# Fitting a nanobody to the helices of ribosomal protein bS20

A helical surface rich in lysine poses an awkward chemical problem. Its charges want water or acidic partners, while the alanines, serines and threonines between them offer little to grip. A binder has to cover the nonpolar patches without stranding the polar groups next door.

The target here is small ribosomal subunit protein bS20 from Flavobacterium johnsoniae, and the binder is a 122-residue nanobody.

Target sequence: MANHKSALKRIRSNEKRRVLNRYQHKTTRNAIKALRLATDKSDAAAKLSTVISMIDKLAKKNIIHDNKASNLKSKLTKHVAKL

Starting nanobody: QVQLQESGGGLVQPGGSLRLSCAASGFTFSDYSMSWVRQAPGEGREWVSSIYSYGGLTYYADSVKGRFTIARDNVKNTLYLLMDSLKSDDTAVYYCAKQDFNFDTGRNVDYWGQGTQVTVSS

Predicted structure:
């Protein structure tokens, strides 16, 4: 079976972009979910920096709107602060 | 090609102050949240503080809250840690960290400097 990267190599340029954007959005949502479930403050604070980078990349690519990106970062930051 | 170079460590007495600096190059500094992490002798790495990419938002470990201040200068591509009221427990190598994610591999990518030694002598 072709793995994820092998499948992307066979996709035309425009379809490759759409598949990559969908993948990046899903991967970021999974990271946000994991961060929301985290209970250890030091671990969550370290992961928050990485998740913020992921959210910013989605906004740069216009996968999510800038207002949504700002809202996500604010809520996640407040969540980690309460731990 | 990410490069992080810490400086400003040294020997201080308890209650003293230091300012650490981290010169960053090889990436768009203002796009990334940055962190300070420290490692005491014989121990694992301990997260100290983070400052987020859109500025103004800062976060601290309980052990340093109220004593340390993280700051950044996006024009000079420099991260700072202002350390006041230093204690012997603060003795460690302090690392500047850029923590990122590589979508191609699905894995975290952490970049660290060489570190700067802070020694608080009792």
């Amino acid at each position: 079976m072709a793995n994820h990267k092998s499948a992307l190599k066979r996709i035309r340029s425009n379809e490759k972009r759409r598949v990559l954007n969908r993948y990046q959005h899903k991967t970021t949502r999974n990271a946000i979910k994991a961060l929301r479930l985290a209970t250890d403050k030091s671990d969550a604070a370290a992961k928050l920096s990485t998740v913020i980078s992921m959210i910013d990349k989605l906004a740069k690519k216009n996968i999510i709107h800038d207002n949504k990106a700002s809202n996500l970062k604010s809520k996640l930051t407040k969540h980690v602060a309460k731990l | 090609q990410v490069q992080l170079q810490e400086s400003g460590g040294g020997l201080v007495q308890p209650g003293g102050s230091l300012r650490l600096s981290c010169a960053a190059s090889g990436f768009t500094f203002s796009d990334y949240s940055m962190s300070w992490v420290r490692q005491a002798p014989g121990e694992g790495r301990e997260w100290v503080s983070s400052i987020y990419s859109y500025g103004g938002l800062t976060y601290y470990a309980d052990s340093v809250k109220g004593r340390f201040t993280i700051a950044r200068d996006n024009v000079k591509n420099t991260l700072y840690l202002l350390m006041d009221s230093l204690k012997s427990d603060d003795t460690a190598v302090y690392y500047c960290a850029k923590q990122d994610f590589n979508f191609d591999t699905g894995r975290n990518v952490d970049y660290w400097g060489q570190g700067t030694q802070v020694t608080v002598s009792s």

Structures and outcomes alike are computed rather than measured, with each substitution's effect inferred from a predicted interface. Each design is compared with the working design, the best so far, which is initially the starting nanobody. Numbering runs sequentially along each chain and follows no antibody scheme.

## G106→Q

Binder G106, in the CDR3 loop, only grazes target Y23. After G106→Q, the binder is predicted to hold on far more loosely than the working design does. No reliable pose emerges, perhaps because the loop needs glycine's flexibility or small size.

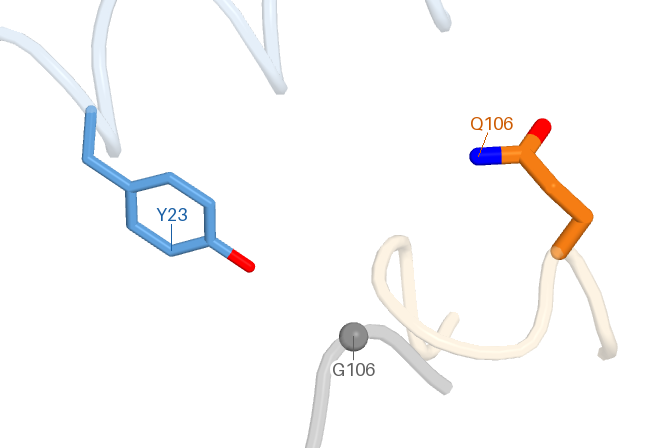
G106→Q overlaid on the earlier pose near target Y23, with the old side chain gray, the new one orange and target residues blue. In every panel, a dashed line is a polar contact in that particular model; the text goes by what most predictions agree on, which may be fewer bonds.

## D104→R

Binder D104, also in CDR3, makes no steady contact with the target. The prediction is that arginine here greatly weakens binding. The contacts don't explain this, though swapping a negative charge for a positive one may be costly against so basic a protein.

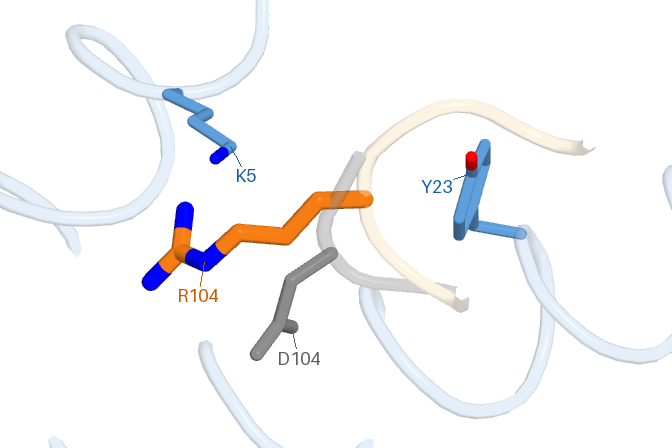
D104→R overlaid on the earlier pose, with target K5 and Y23.

## F103→Q

In CDR3, F103 lies against target Y23, Q24, T27, M54 and K57, and its backbone hydrogen-bonds to Y23. After F103→Q, the binder is expected to bind more loosely, and its placement becomes uncertain. Glutamine could keep a backbone bond, so the likelier loss is the ring's broad nonpolar surface.

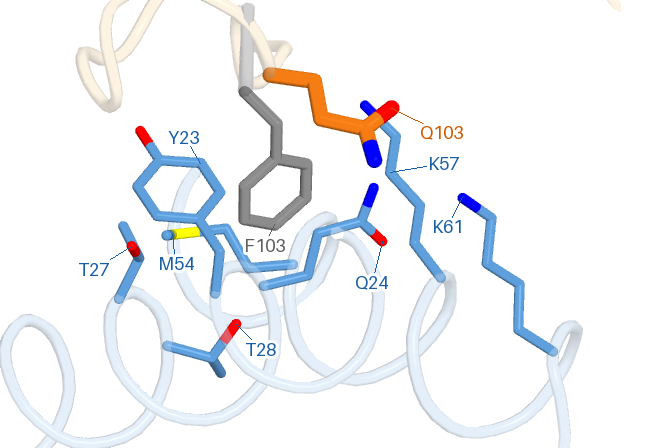
F103→Q overlaid on the earlier pose, with target Y23, Q24, T27, M54 and K57.

## D104→L

This design replaces binder D104, which has no regular target partner, with an uncharged, nonpolar leucine. The modelled interface binds worse and has no dependable geometry. Since arginine also loses ground, aspartate may contribute through its charge or by shaping CDR3.

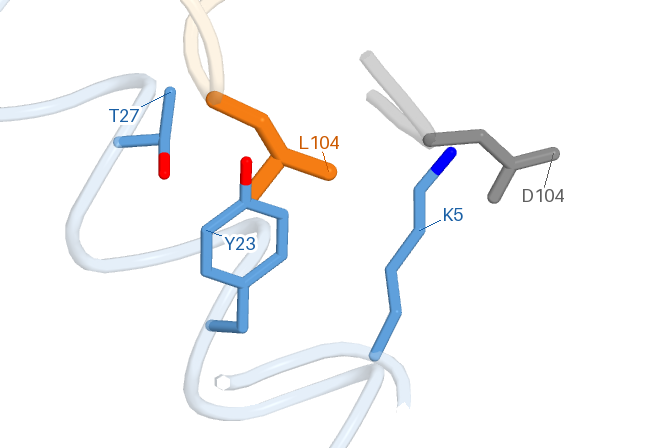
D104→L overlaid on the earlier pose, with target K5, Y23 and T27.

## Y52→S

In CDR2, binder Y52 rests on target L48 and I52. For serine here, the computed verdict is strongly unfavorable. The binder finds no clear pose, plausibly because serine is too short to cover that hydrophobic patch.

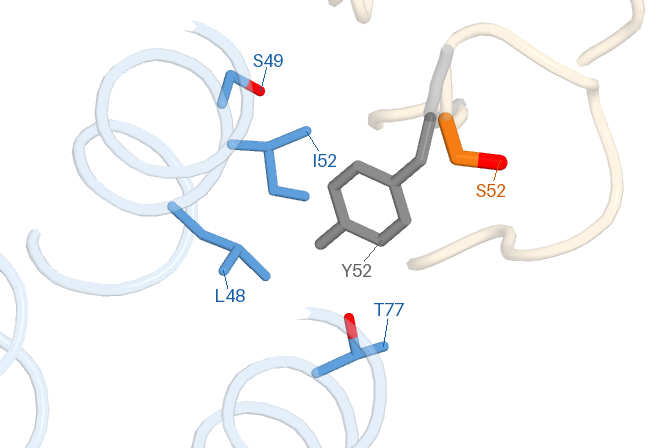
Y52→S overlaid on the earlier pose, with target L48, S49, I52 and T77.

## T105→E

T105 sits in CDR3 without a lasting target contact. With glutamate in its place, the binder is predicted to hold on more loosely than the working design does. No contact accounts for this, but it suggests that extra negative charge does not automatically help against a basic target.

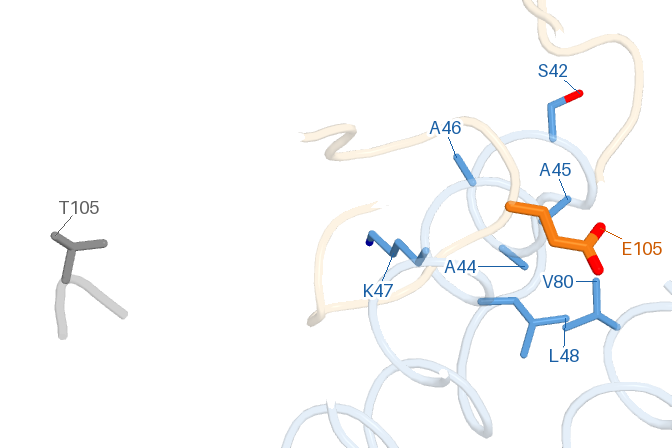
T105→E overlaid on the earlier pose, with target residues including S42, A45 and A46.

## D31→G

Binder D31, in CDR1, forms a salt bridge with target K60. Substituting glycine is expected to weaken binding sharply. The pose becomes unreliable, probably because the lysine loses its charged partner.

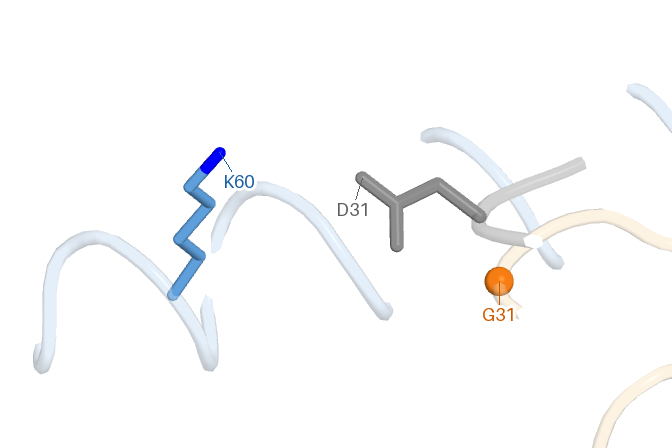
D31→G, with target K60.

## Y52→F

Phenylalanine keeps the ring that binder Y52 lays on target L48 and I52, removing only the hydroxyl. The binder is predicted to bind much more loosely, with no settled pose. The starting contacts don't explain so large an effect, though the hydroxyl may help position the ring or its loop.

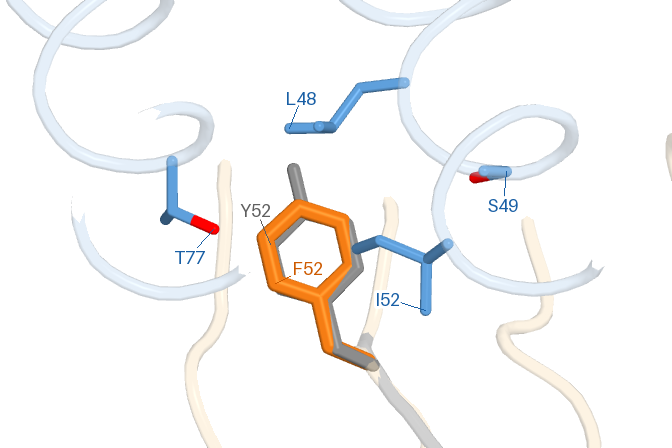
Y52→F overlaid on the earlier pose, with target L48, S49, I52 and T77.

## D31→S

Serine offers a small, neutral, polar group where binder D31 pairs with target K60. For this variant, the modelled interface binds far worse and is poorly defined. Together with the glycine result, this points to the negative charge as the useful feature.

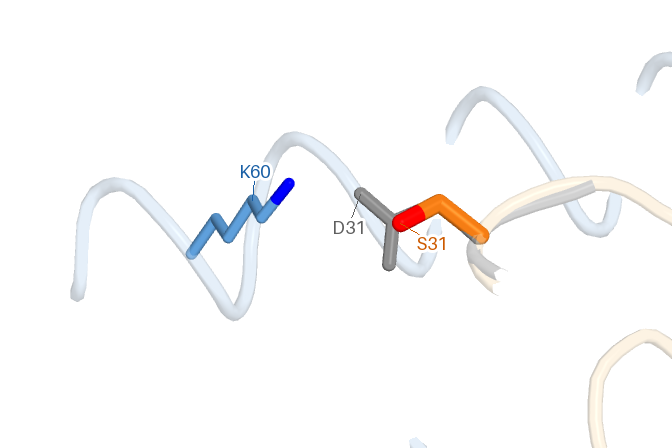
D31→S overlaid on the earlier pose, with target K60.

## Y52→V

Valine puts a branched, nonpolar side chain where binder Y52 meets target L48 and I52. The predicted verdict is strongly unfavorable, and no convincing pose appears. With serine, phenylalanine and valine all falling well short, the position seems to need both tyrosine's reach and its hydroxyl.

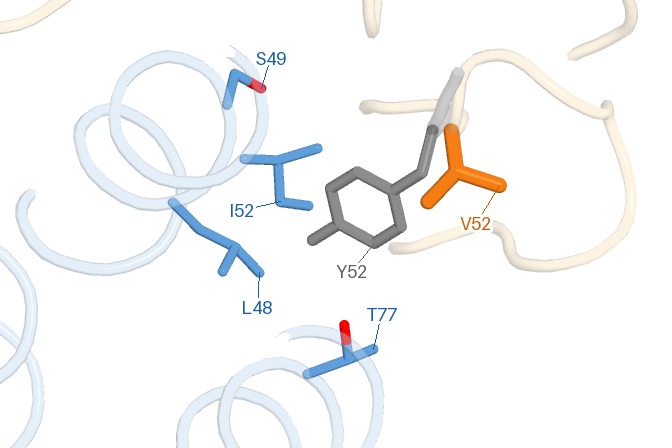
Y52→V overlaid on the earlier pose, with target L48, S49, I52 and T77.

## Q99→R

Near the start of CDR3, Q99 brushes target A46, S49 and T50. After Q99→R, the binder's computed hold is far looser than the working design's, and its position is uncertain. A longer, positively charged side chain may fit poorly against these small residues.

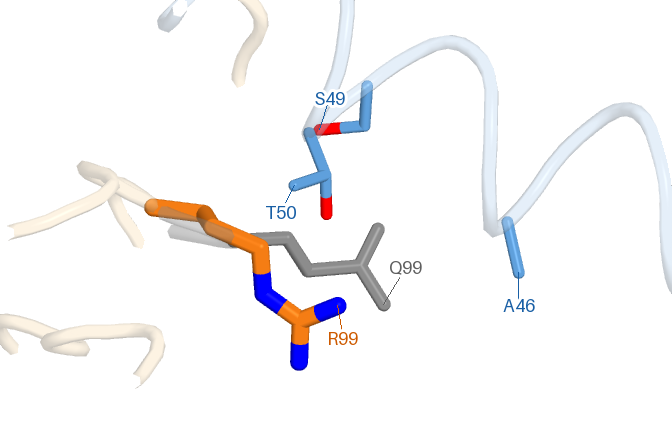
Q99→R, with target A46, S49 and T50.

## D100→N

In CDR3, D100 hydrogen-bonds to target S53 and forms a salt bridge with target K57. Asparagine, similar in shape but neutral, is predicted to weaken binding greatly. There is no trustworthy pose, but since an amide can still hydrogen-bond, the missing charge is the likely cause.

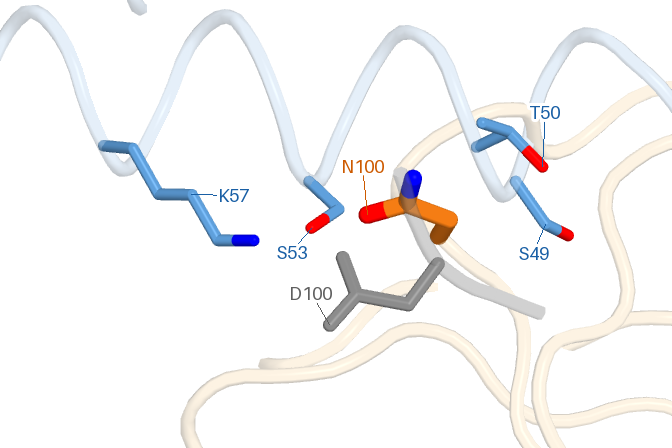
D100→N overlaid on the earlier pose, with target S49, T50, S53 and K57.

## D100→Y

Here an aromatic ring replaces the binder carboxylate that engages target S53 and K57. The binder is expected to bind more loosely, and its placement is unresolved. Tyrosine also removes the charge, though its added surface might explain why it costs less than asparagine.

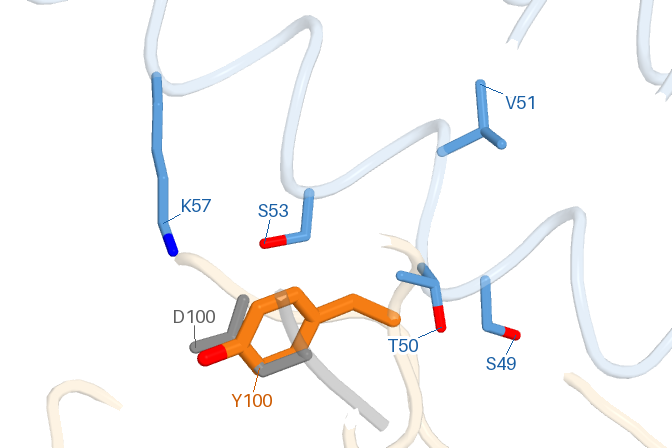
D100→Y overlaid on the earlier pose, with target S49, T50, V51, S53 and K57.

## Q99→V

Valine shortens binder Q99, which lightly touches target A46, S49 and T50, and removes its amide. The modelled interface binds far worse, with no clear arrangement. Such light contacts hardly explain the large losses with both valine and arginine, so glutamine may also support the shape of CDR3.

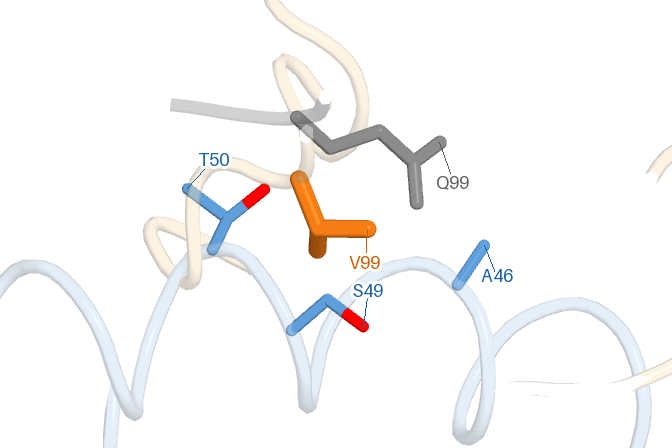
Q99→V overlaid on the earlier pose, with target A46, S49 and T50.

## Y54→S

In CDR2, binder Y54 leans on target K73. For serine here, the computed verdict is strongly unfavorable. The pose is uncertain, and I suspect serine cannot replace a ring lying along the lysine's hydrocarbon stem.

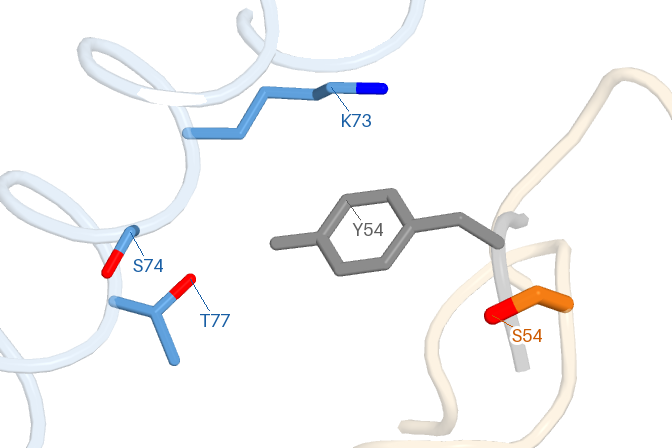
Y54→S overlaid on the earlier pose, with target K73, S74 and T77.

## Y59→L

Binder Y59, in CDR2, sits against target V80 and A81. After Y59→L, the binder is predicted to hold on more tightly, and this becomes the working design.

Leucine keeps both contacts and adds target A45 as the pose shifts. Framework residue W47 now reaches target K41, binder Y54 hydrogen-bonds to the backbone of target S70, and binder D100 trades target S53 and K57 for a hydrogen bond to T50. Binder F101 loses touch with target T27. A smaller aliphatic side chain may let the nanobody settle better on this nonpolar patch.

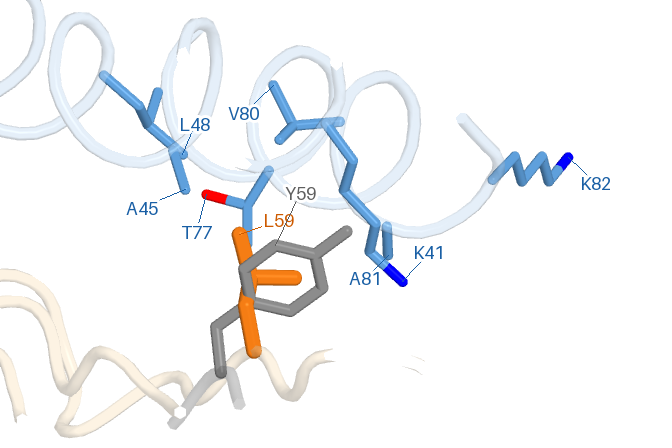
Y59→L, with target K41, A45, L48, T77, V80 and A81.

## Y54→E

In the working design, binder Y54 touches target I52, K73 and S74 and hydrogen-bonds to the S70 backbone. Glutamate here is predicted to weaken binding greatly, and no reliable pose remains. As with serine, the lost ring is the likely reason, and a possible charge pair with K73 does not appear to compensate. Y54 stays.

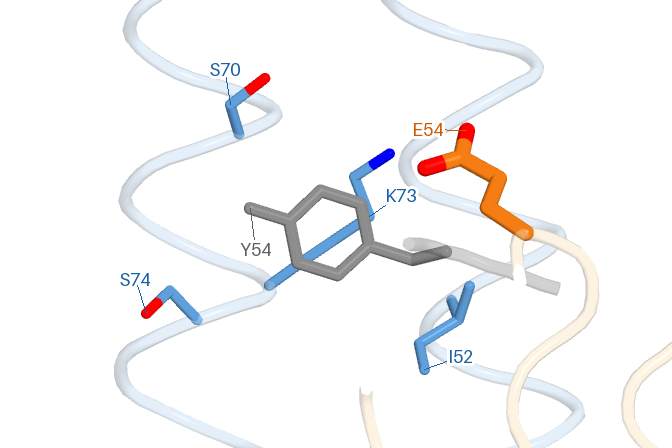
Y54→E overlaid on the earlier pose, with target I52, S70, K73 and S74.

## L57→V

Binder L57, in CDR2, presses against target T77. After L57→V, the binder is expected to bind much more tightly, and the substitution joins Y59→L in the working design.

Valine only skims T77, and the pose shifts again. Binder Y54 exchanges its bond to target S70 for hydrogen bonds to T77 and the K73 backbone, while binder S53 gains one to target D56. Two other hydrogen bonds disappear, from binder Y52 to the target A45 backbone and from binder D100 to target T50. The benefit is probably indirect, with the shorter side chain making room for its neighbors.

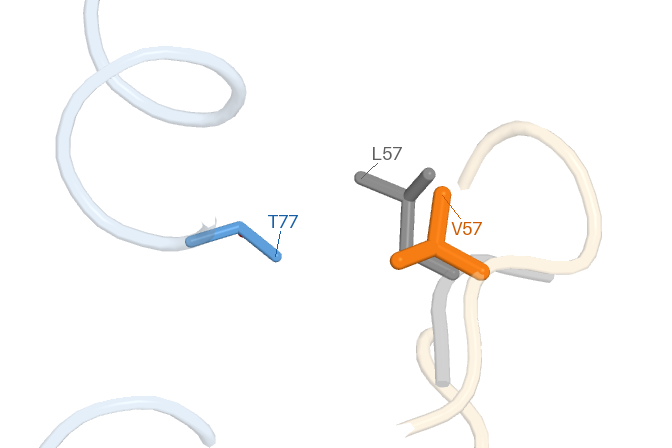
L57→V, with target T77.

## The design with L57→V/Y59→L

The best design overall carries L57→V/Y59→L. It is predicted to bind far better than the starting nanobody, through a confidently modelled interface in which binder D100 again engages target S53 and K57.

Final nanobody: QVQLQESGGGLVQPGGSLRLSCAASGFTFSDYSMSWVRQAPGEGREWVSSIYSYGGVTLYADSVKGRFTIARDNVKNTLYLLMDSLKSDDTAVYYCAKQDFNFDTGRNVDYWGQGTQVTVSS

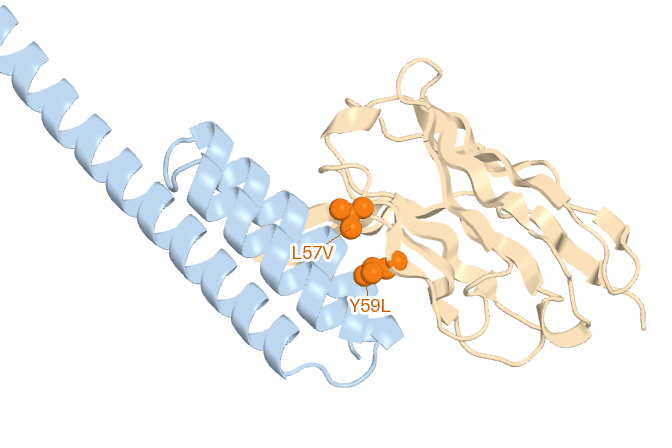
The whole final complex, with the target pale blue, the binder pale orange and the L57→V/Y59→L side chains as orange spheres.

## What this target wants from a binder

The predictions favor aromatic rings laid across the helices. Binder Y52 covers target L48, S49 and I52, and even phenylalanine is a poor replacement. Binder Y54 combines packing with hydrogen bonds around target K73 and T77. In CDR3, F103 spans the patch around target Y23, T27 and M54, alongside F101, which is never varied here.

They also favor acids placed directly opposite lysines: binder D31 with target K60, and binder D100 with target K57. The final model also pairs framework D62 with target K41, although binder K65 brings a like charge close by.

At binder positions 57 and 59, the predictions prefer smaller aliphatic side chains than the starting ones: leucine at 59 against target T77, V80 and A81, and valine at 57, which is tried only alongside that leucine.

They argue against removing the tested rings at binder positions 52, 54 and 103, or neutralizing D31 or D100. They also advise against treating CDR3's Q99, D104, T105 and G106 as free to change. These residues start with little or no target contact, yet every substitution tried there weakens predicted binding.